User: A tryptophan sits among the charged side chains on the helical face of my target, a lysozyme inhibitor LprI-like N-terminal domain-containing protein from Sphingomonadaceae. The binder is a nanobody.

Target: MSLMLMLAAVSVSPDCKNTSVQAELNDCAHSEFLKADRALNAQWKTTLRLFRERSPDDEARLRAAQRAWLTFRDAECEARWPFDLGVSLDKMLHINCLTNLTIERTEMLAELAKDI

Starting nanobody: QVQLAETGGGLVQPGGARTLSCAASESISSLNVMGWYRQAPGKPRELVAEITPDDYTSYGDSLKGRFTISRDNAANTVNLQMNNLAPEDTALYYCNARDYSNGDMDDYWGQGTQVTVSS

Structure prediction before any mutation:
Amino acid sequence: MSLMLMLAAVSVSPDCKNTSVQAELNDCAHSEFLKADRALNAQWKTTLRLFRERSPDDEARLRAAQRAWLTFRDAECEARWPFDLGVSLDKMLHINCLTNLTIERTEMLAELAKDI
Amino acid sequence: QVQLAETGGGLVQPGGARTLSCAASESISSLNVMGWYRQAPGKPRELVAEITPDDYTSYGDSLKGRFTISRDNAANTVNLQMNNLAPEDTALYYCNARDYSNGDMDDYWGQGTQVTVSS
């Protein structure tokens, strides 16, 4: 029992499509956010490199846009579902909000890379 | 701006255990996702483990159940406990931190610490 609990830890795999357990749903939300965050970081590096190759001014403008977007994402999701004041469901909804905006931004950055 | 320093590497016998530590020059409580990556000779760098600011942990698929990432705020380190090591775990292990506080989506890497599992 206790060995299995220690070995079966963490993120390995609630069945996210078949669970109604809030703790497992929150783990699933975290996992999806980490996937989205890695995708954003990969796309960011690609798009930033293309802007930098055009000019230092183009790079600087893109960095400023990304700073503004990060501030917006975090403030929007906090306004909708305050993370530290909420119950477990509110925390999940906050994380899902971050994920959705992160996926959308990744798509926008990919479009910018195509337009170059 | 953020400097990361890995320690704990070295030679290990098969089946052995080892703990890697990543010390940061800034408080780890002000950083975002931190993690461990590894690169074996001739292979691409791969994710080993990540930990979020709220202590959610995630692991690479090939490492399930053998490796544990944790945060020690008092020591200001992110640690990787590795158990039941095999020759396939031989690699250069890197610490990574994402610091979105400056708004630039930059990440930082340590120099790496070598883990060698003798065959």
């Amino acid at each position: 029992m206790s060995l299995m609990l220690m070995l079966a830890a963490v993120s390995v795999s609630p069945d996210c499509k078949n669970t109604s357990v809030q703790a497992e749903l929150n783990d699933c939300a975290h996992s999806e956010f980490l996937k989205a965050d890695r995708a954003l970081n990969a796309q960011w590096k690609t798009t930033l490199r293309l802007f930098r190759e055009r000019s230092p001014d183009d790079e600087a403008r893109l960095r400023a846009a990304q700073r503004a977007w990060l501030t917006f994402r975090d403030a929007e999701c906090e306004a909708r579902w305050p993370f530290d004041l909420g119950v477990s469901l509110d925390k999940m909804l906050h994380i899902n909000c971050l994920t959705n905006l992160t996926i959308e931004r990744t798509e926008m950055l990919a479009e910018l890379a195509k337009d170059i | 701006q953020v400097q990361l320093a890995e320690t704990g590497g070295g030679l290990v016998q098969p089946g052995g255990a080892r703990t890697l530590s990543c010390a940061a020059s800034e408080s780890i409580s002000s950083l975002n996702v931190m993690g461990w990556y590894r690169q074996a000779p001739g292979k691409p760098r791969e994710l080993v483990a990540e930990i979020t600011p709220d202590d959610y942990t995630s692991y690479g698929d090939s490492l399930k159940g053998r490796f544990t990432i944790s945060r020690d705020n008092a020591a200001n380190t992110v640690n990787l406990q590795m158990n039941n090591l095999a020759p396939e775990d031989t690699a250069l292990y890197y610490c990574n931190a994402r610091d979105y506080s400056n708004g630039d989506m930059d990440d930082y890497w340590g120099q790496g610490t070598q883990v060698t599992v003798s065959s």

How do they fit together?

Reply: All structures and outcomes here come from computation, not experiment. Numbering is sequential along each chain, with no antibody scheme.

That tryptophan is the target's W44, and the binder's M105 rests against it and against L40, Q66 and L70. Also in CDR3, R98 and Y100 meet the target's D37, while D104, D106 and D107 pair with its R67, R63 and K45 respectively. CDR2 covers the target's D27, H30 and L34, and its E50 forms a salt bridge with the target's R38.

Each round makes replacements in the parent, the best design so far.

User: What does T52N+Y100F do?

Reply: It ranks about level with the parent, which stays. In CDR2, N52 only grazes the target's L34, where threonine packs. F100 lacks tyrosine's hydroxyl and loses the hydrogen bonds to the target's D37 and N41, but its ring still lies against D37. The hydroxyl may be dispensable, though new packing elsewhere on the target's L34 and R38 could be compensating.

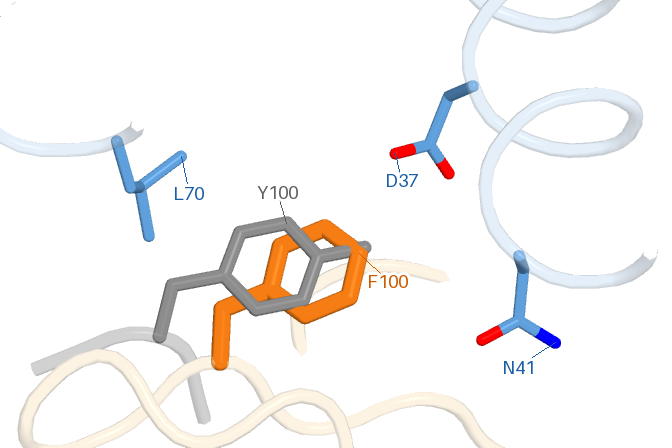
Y100F near the target's D37, N41 and L70, with the old side chain gray, the new one orange and target residues blue. Dashes in these pictures mark polar contacts in a single prediction; the text counts only contacts that most of the models share.

User: And Y100G+G103L?

Reply: The calculation disfavors it. Without a side chain, position 100 has no stable contact with the target. L103, further along CDR3, packs against the target's R67 and makes a backbone hydrogen bond to R63, but that apparently cannot make up for the missing ring.

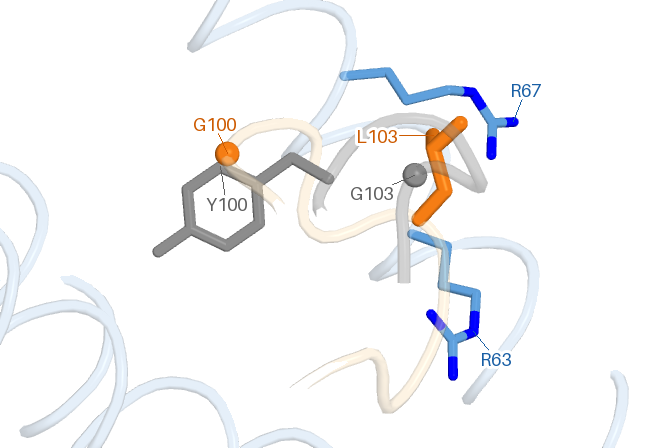
G103L and Y100G with the target's R63 and R67, the old binder laid onto the new pose.

User: How does R98Y+N102F fare?

Reply: It is a large predicted loss. The variant cannot be placed reliably on the target, so its contacts are unknown. In the parent, R98 forms a salt bridge with the target's D37, while N102 only skims R67. Losing the positive charge is a plausible cause, though the phenylalanine may contribute.

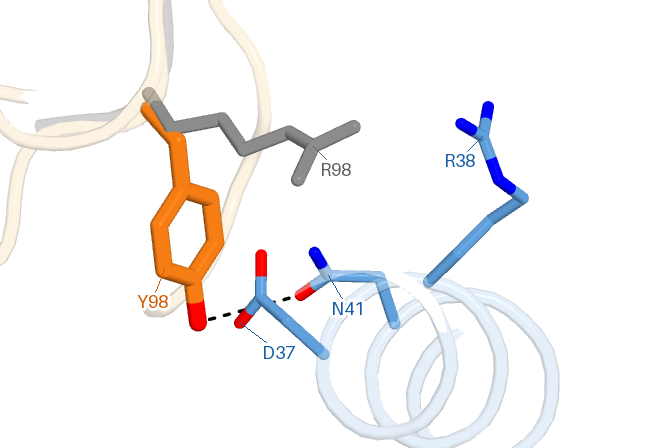
R98Y with the target's D37, R38 and N41.

User: What about T57L+M105S?

Reply: This pair ranks worse. Position 57 in CDR2 makes no lasting contact as either residue. S105 still reaches the target's W44 but gives up L40, Q66 and L70, which suggests that a short polar side chain leaves this largely hydrophobic patch underfilled.

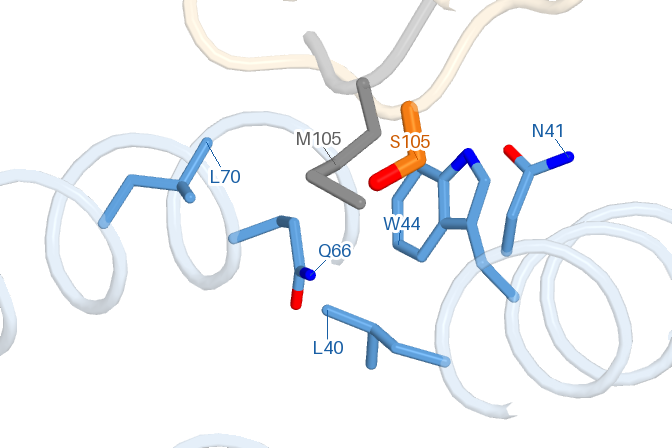
M105S with the target's L40, N41, W44, Q66 and L70.

User: Where does S58H+G103E land?

Reply: It is computed to be unfavorable. H58 in CDR2 gains a hydrogen bond to the target's S31, and E103 packs against its R67 without forming a salt bridge. However, the binder's M105 loses touch with the target's L70. A side chain at 103 may disturb the loop, since glycine permits backbone shapes that other residues resist.

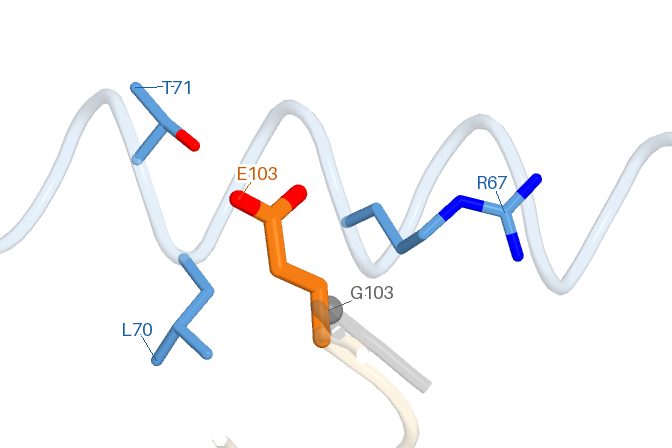
G103E with the target's R67, L70 and T71.

User: What happens with D104E+D106G?

Reply: It is a predicted gain and becomes the parent. Before, the binder's D104 pairs with the target's R67 and D106 with R63. Now E104, a methylene longer, bridges both arginines, while G106 just brushes the target's N41. The binder's E50 and D107 also pack against their partners, R38 and K45. The longer reach may help, as may a more flexible backbone, but the replacements are not tested separately.

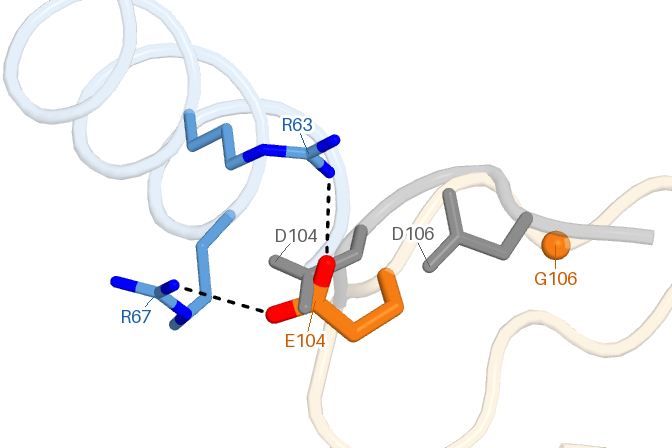
D104E and D106G with the target's R63 and R67.

User: How does S58E+R98Q compare with that parent?

Reply: It ranks worse. Q98 keeps a hydrogen bond to the target's D37, but a neutral amide cannot form arginine's salt bridge. E58 packs against the target's L34 more than serine does, though a carboxylate is a poor match for leucine. Either could account for the drop.

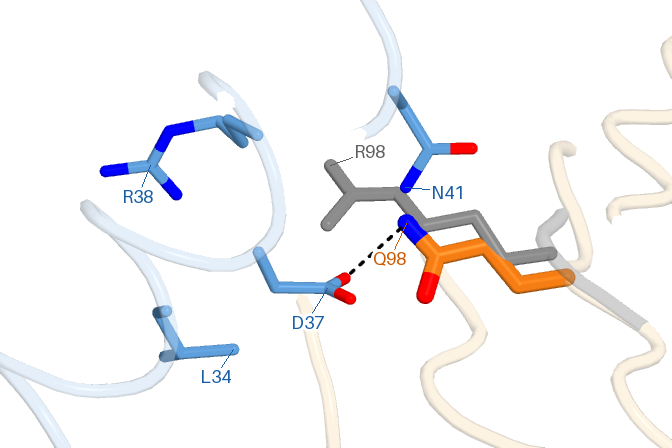
R98Q with the target's L34, D37, R38 and N41.

User: And S58D+Y100I?

Reply: The calculation strongly disfavors it. D58 likewise puts a charge against the target's L34. I100 loses tyrosine's hydrogen bonds to the target's D37 and N41 as well as its packing on D37. Since phenylalanine keeps that packing, the site seems to need a flat ring rather than just something hydrophobic.

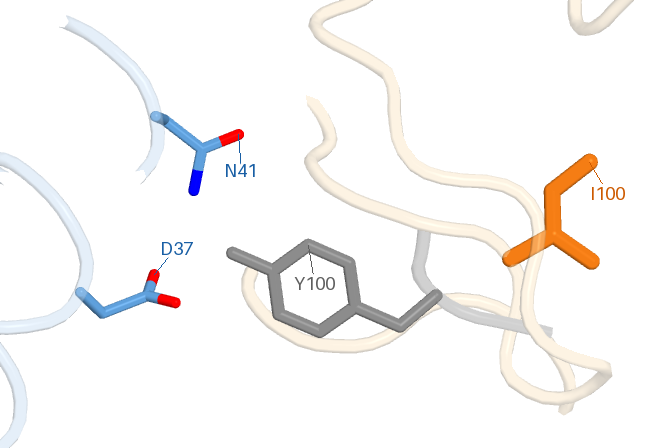
Y100I with the target's D37 and N41.

User: What does Y100V+G103S give?

Reply: A large predicted loss. V100 leaves the target's D37 and N41 and only grazes L70, while S103 stays at the edge of R67. The binder's R98 also ends up near the target's R38, where like charges would repel. This is consistent with a need for the ring at 100.

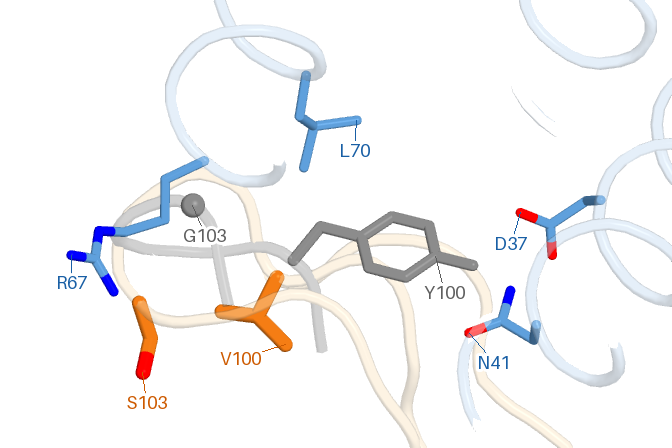
Y100V and G103S with the target's D37, N41, R67 and L70.

User: How about R98K+D107Y?

Reply: It ranks far worse, and no dependable binding pose emerges. Tyrosine removes the charge with which D107 pairs with the target's K45. Lysine keeps the charge facing the target's D37 but lacks arginine's broad hydrogen-bonding group. The two effects cannot be separated.

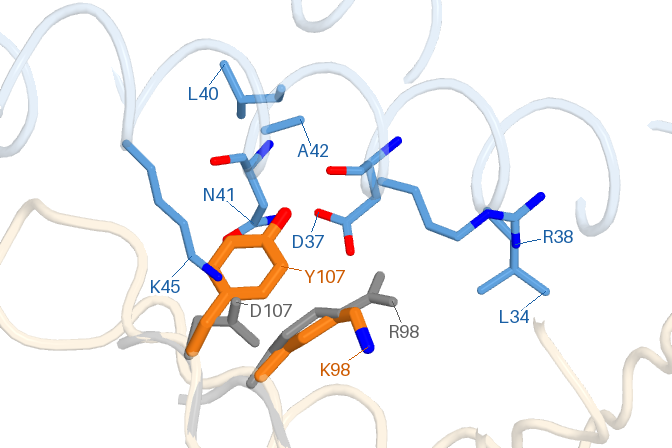
R98K and D107Y, laid onto the earlier design's pose, with the target's L34, D37, R38, L40, N41, A42 and K45.

User: What comes of S58A+D99S?

Reply: The calculation favors it, so it is carried forward as the parent. The contacts do not explain why. A58, like serine, scarcely meets the target's L34, and position 99 in CDR3 has no stable target contact before or after. An effect on loop shape or overall charge is possible.

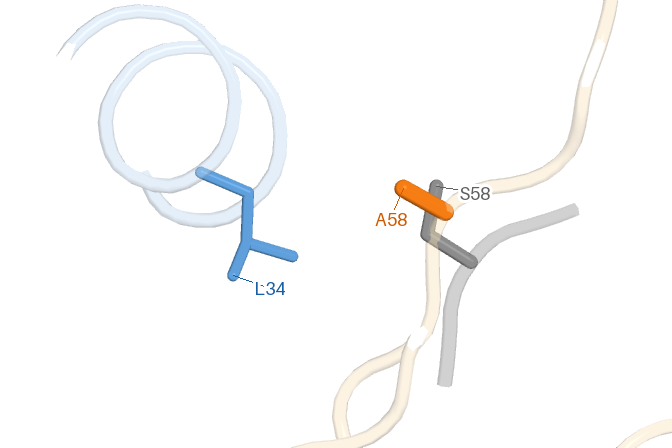
S58A beside the target's L34.

User: What about Y56G+N102E on that parent?

Reply: It is computed to be very unfavorable. The binder's Y56 lies against the target's D27 and H30, whereas glycine only skims H30 and L34. E102 loses asparagine's faint contact with the target's R67. The binder also shifts, weakening the contacts of its Y100 and M105, so the CDR2 ring may help position the whole interface.

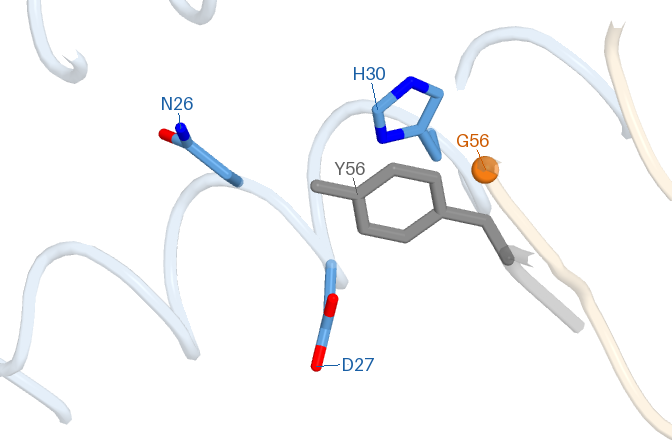
Y56G with the target's N26, D27 and H30.

User: And N102I+M105N?

Reply: This ranks far worse. N105 keeps none of methionine's packing on the target's L40, W44, Q66 and L70, and I102 merely brushes that area. The pose moves, and the binder's Y100 lets go of the target's D37. As with serine, a short polar residue at 105 seems ill suited to the patch.

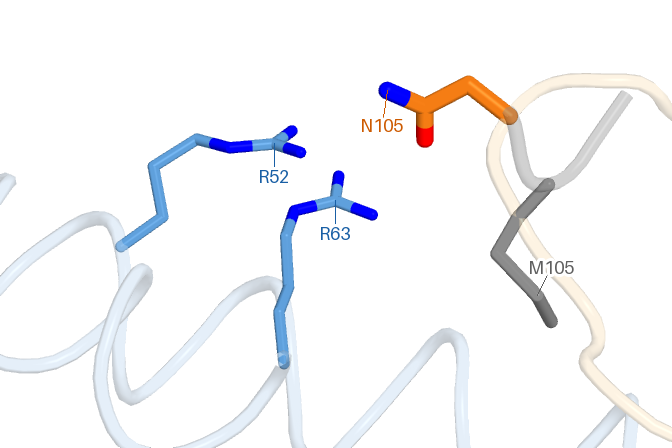
M105N with the target's R52 and R63, the old binder laid onto the new pose.

User: How does N102T+G106D do?

Reply: It is a predicted loss. The parent's N102 and G106 lightly touch the target's R67 and N41 respectively, and neither replacement holds a contact. The restored aspartate does not recover its original salt bridge to the target's R63, perhaps because the binder's E104 now serves that arginine. Such small contact changes leave the cause uncertain.

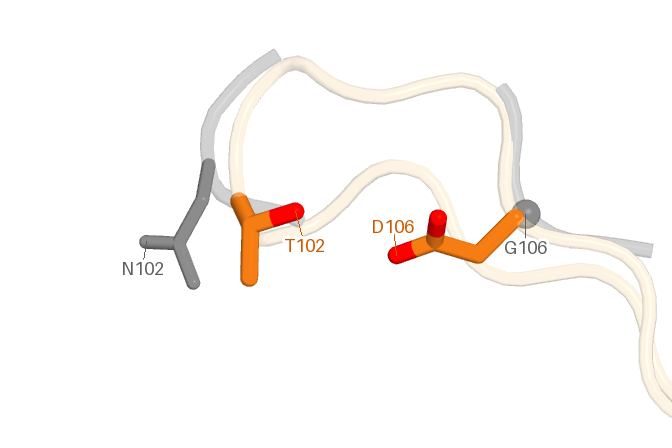
N102T and G106D, with no target residue close enough to be drawn.

User: What is the outcome of G103E+M105W?

Reply: It is strongly disfavored by the calculation. W105 packs against the target's W44, Q66, W69 and L70 and hydrogen bonds to N41, but loses L40. E103 only grazes the target's R63. The binder shifts, breaking E104's salt bridge to R63 and Y100's packing on the target's D37. The rigid indole may fit only by displacing its neighbors, although G103E also appears in an earlier loss.

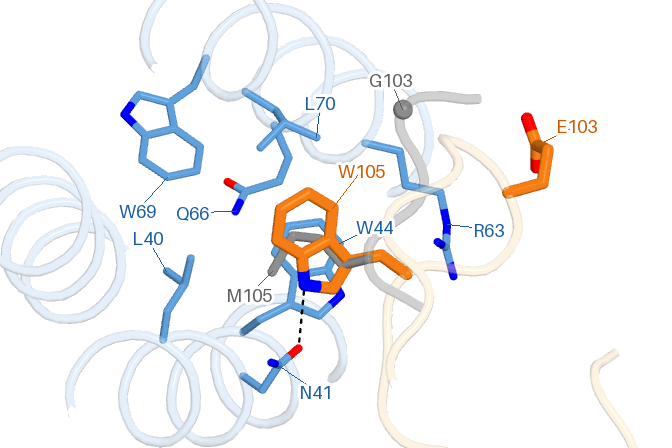
M105W and G103E with the target's L40, N41, W44, R63, Q66, W69 and L70.

User: Where does Y56Q+N102Q rank?

Reply: Far below the parent, with a placement too uncertain to read contacts from. Glutamine at 56 lacks the flat aromatic surface that tyrosine lays against the target's D27 and H30. That seems the likelier cause, since the binder's N102 is only at the fringe of the interface.

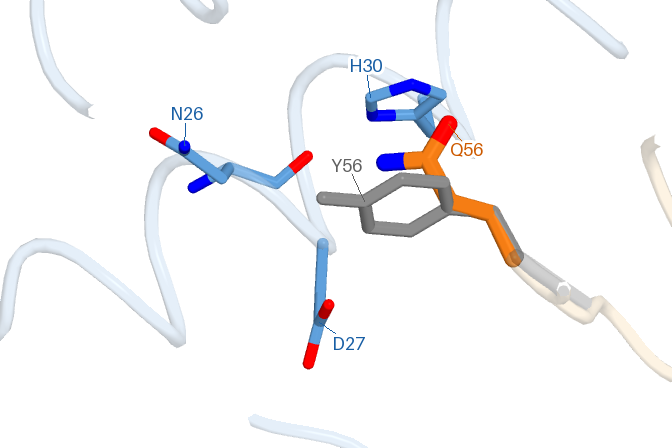
Y56Q, laid onto the earlier design's pose, with the target's N26, D27 and H30.

User: And Y56S+R98P?

Reply: It is computed to be highly unfavorable, again without a trustworthy pose. Serine removes the ring facing the target's D27 and H30. Proline removes arginine's salt bridge to the target's D37 and its packing on N41, and it also constrains the CDR3 backbone. Either might be enough.

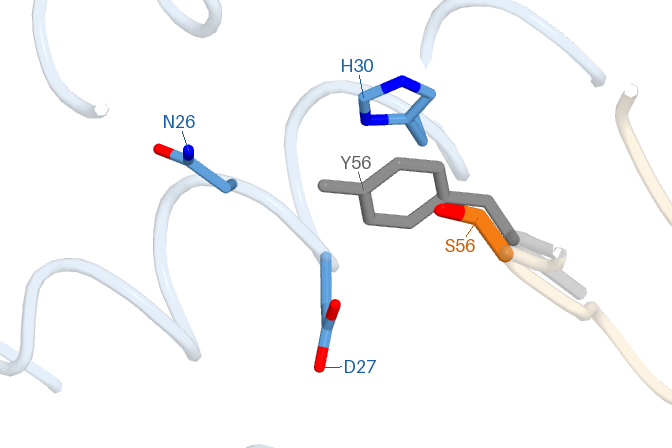
Y56S, laid onto the earlier design's pose, with the target's N26, D27 and H30.

User: Which design is best overall?

Reply: The one carrying S58A+D99S+D104E+D106G. It ranks far better than the start and has a confidently predicted interface, though whether it really binds is unknown.

Final nanobody: QVQLAETGGGLVQPGGARTLSCAASESISSLNVMGWYRQAPGKPRELVAEITPDDYTAYGDSLKGRFTISRDNAANTVNLQMNNLAPEDTALYYCNARSYSNGEMGDYWGQGTQVTVSS

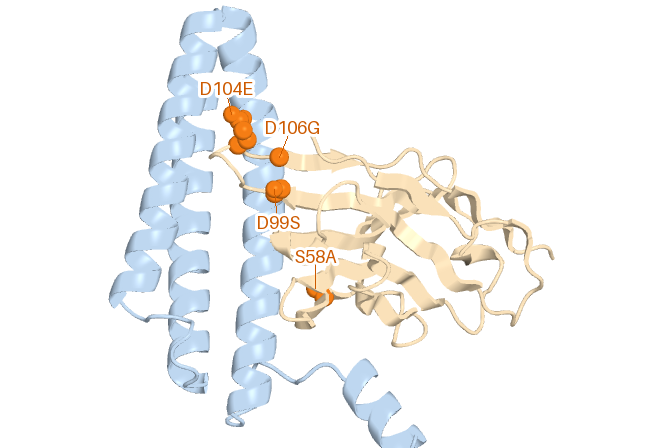
The final complex, with the target pale blue, the binder pale orange and side chains that differ from the start as orange spheres.

User: So what does this target want from a binder?

Reply: The predictions favor a long, flexible, hydrophobic side chain like the binder's M105 on the target's L40, W44, Q66 and L70. They also favor aromatic rings at binder position 56, against the target's D27 and H30, and at 100, against D37, where phenylalanine appears tolerable.

Complementary charges surround these contacts: the binder's R98 pairs with the target's D37, E50 with R38, D107 with K45, and E104 with R63, with R67 nearby. The binder's V33 and T52 cover the target's L34. The best design also has small residues at 58, 99 and 106, and keeps N102 and G103.

The calculation disfavors variants that lose either ring, replace R98, put a short polar residue or tryptophan at 105, enlarge or charge position 58, or add a side chain at 103. Because replacements always come in pairs, these preferences are inferences, firmest where several variants agree.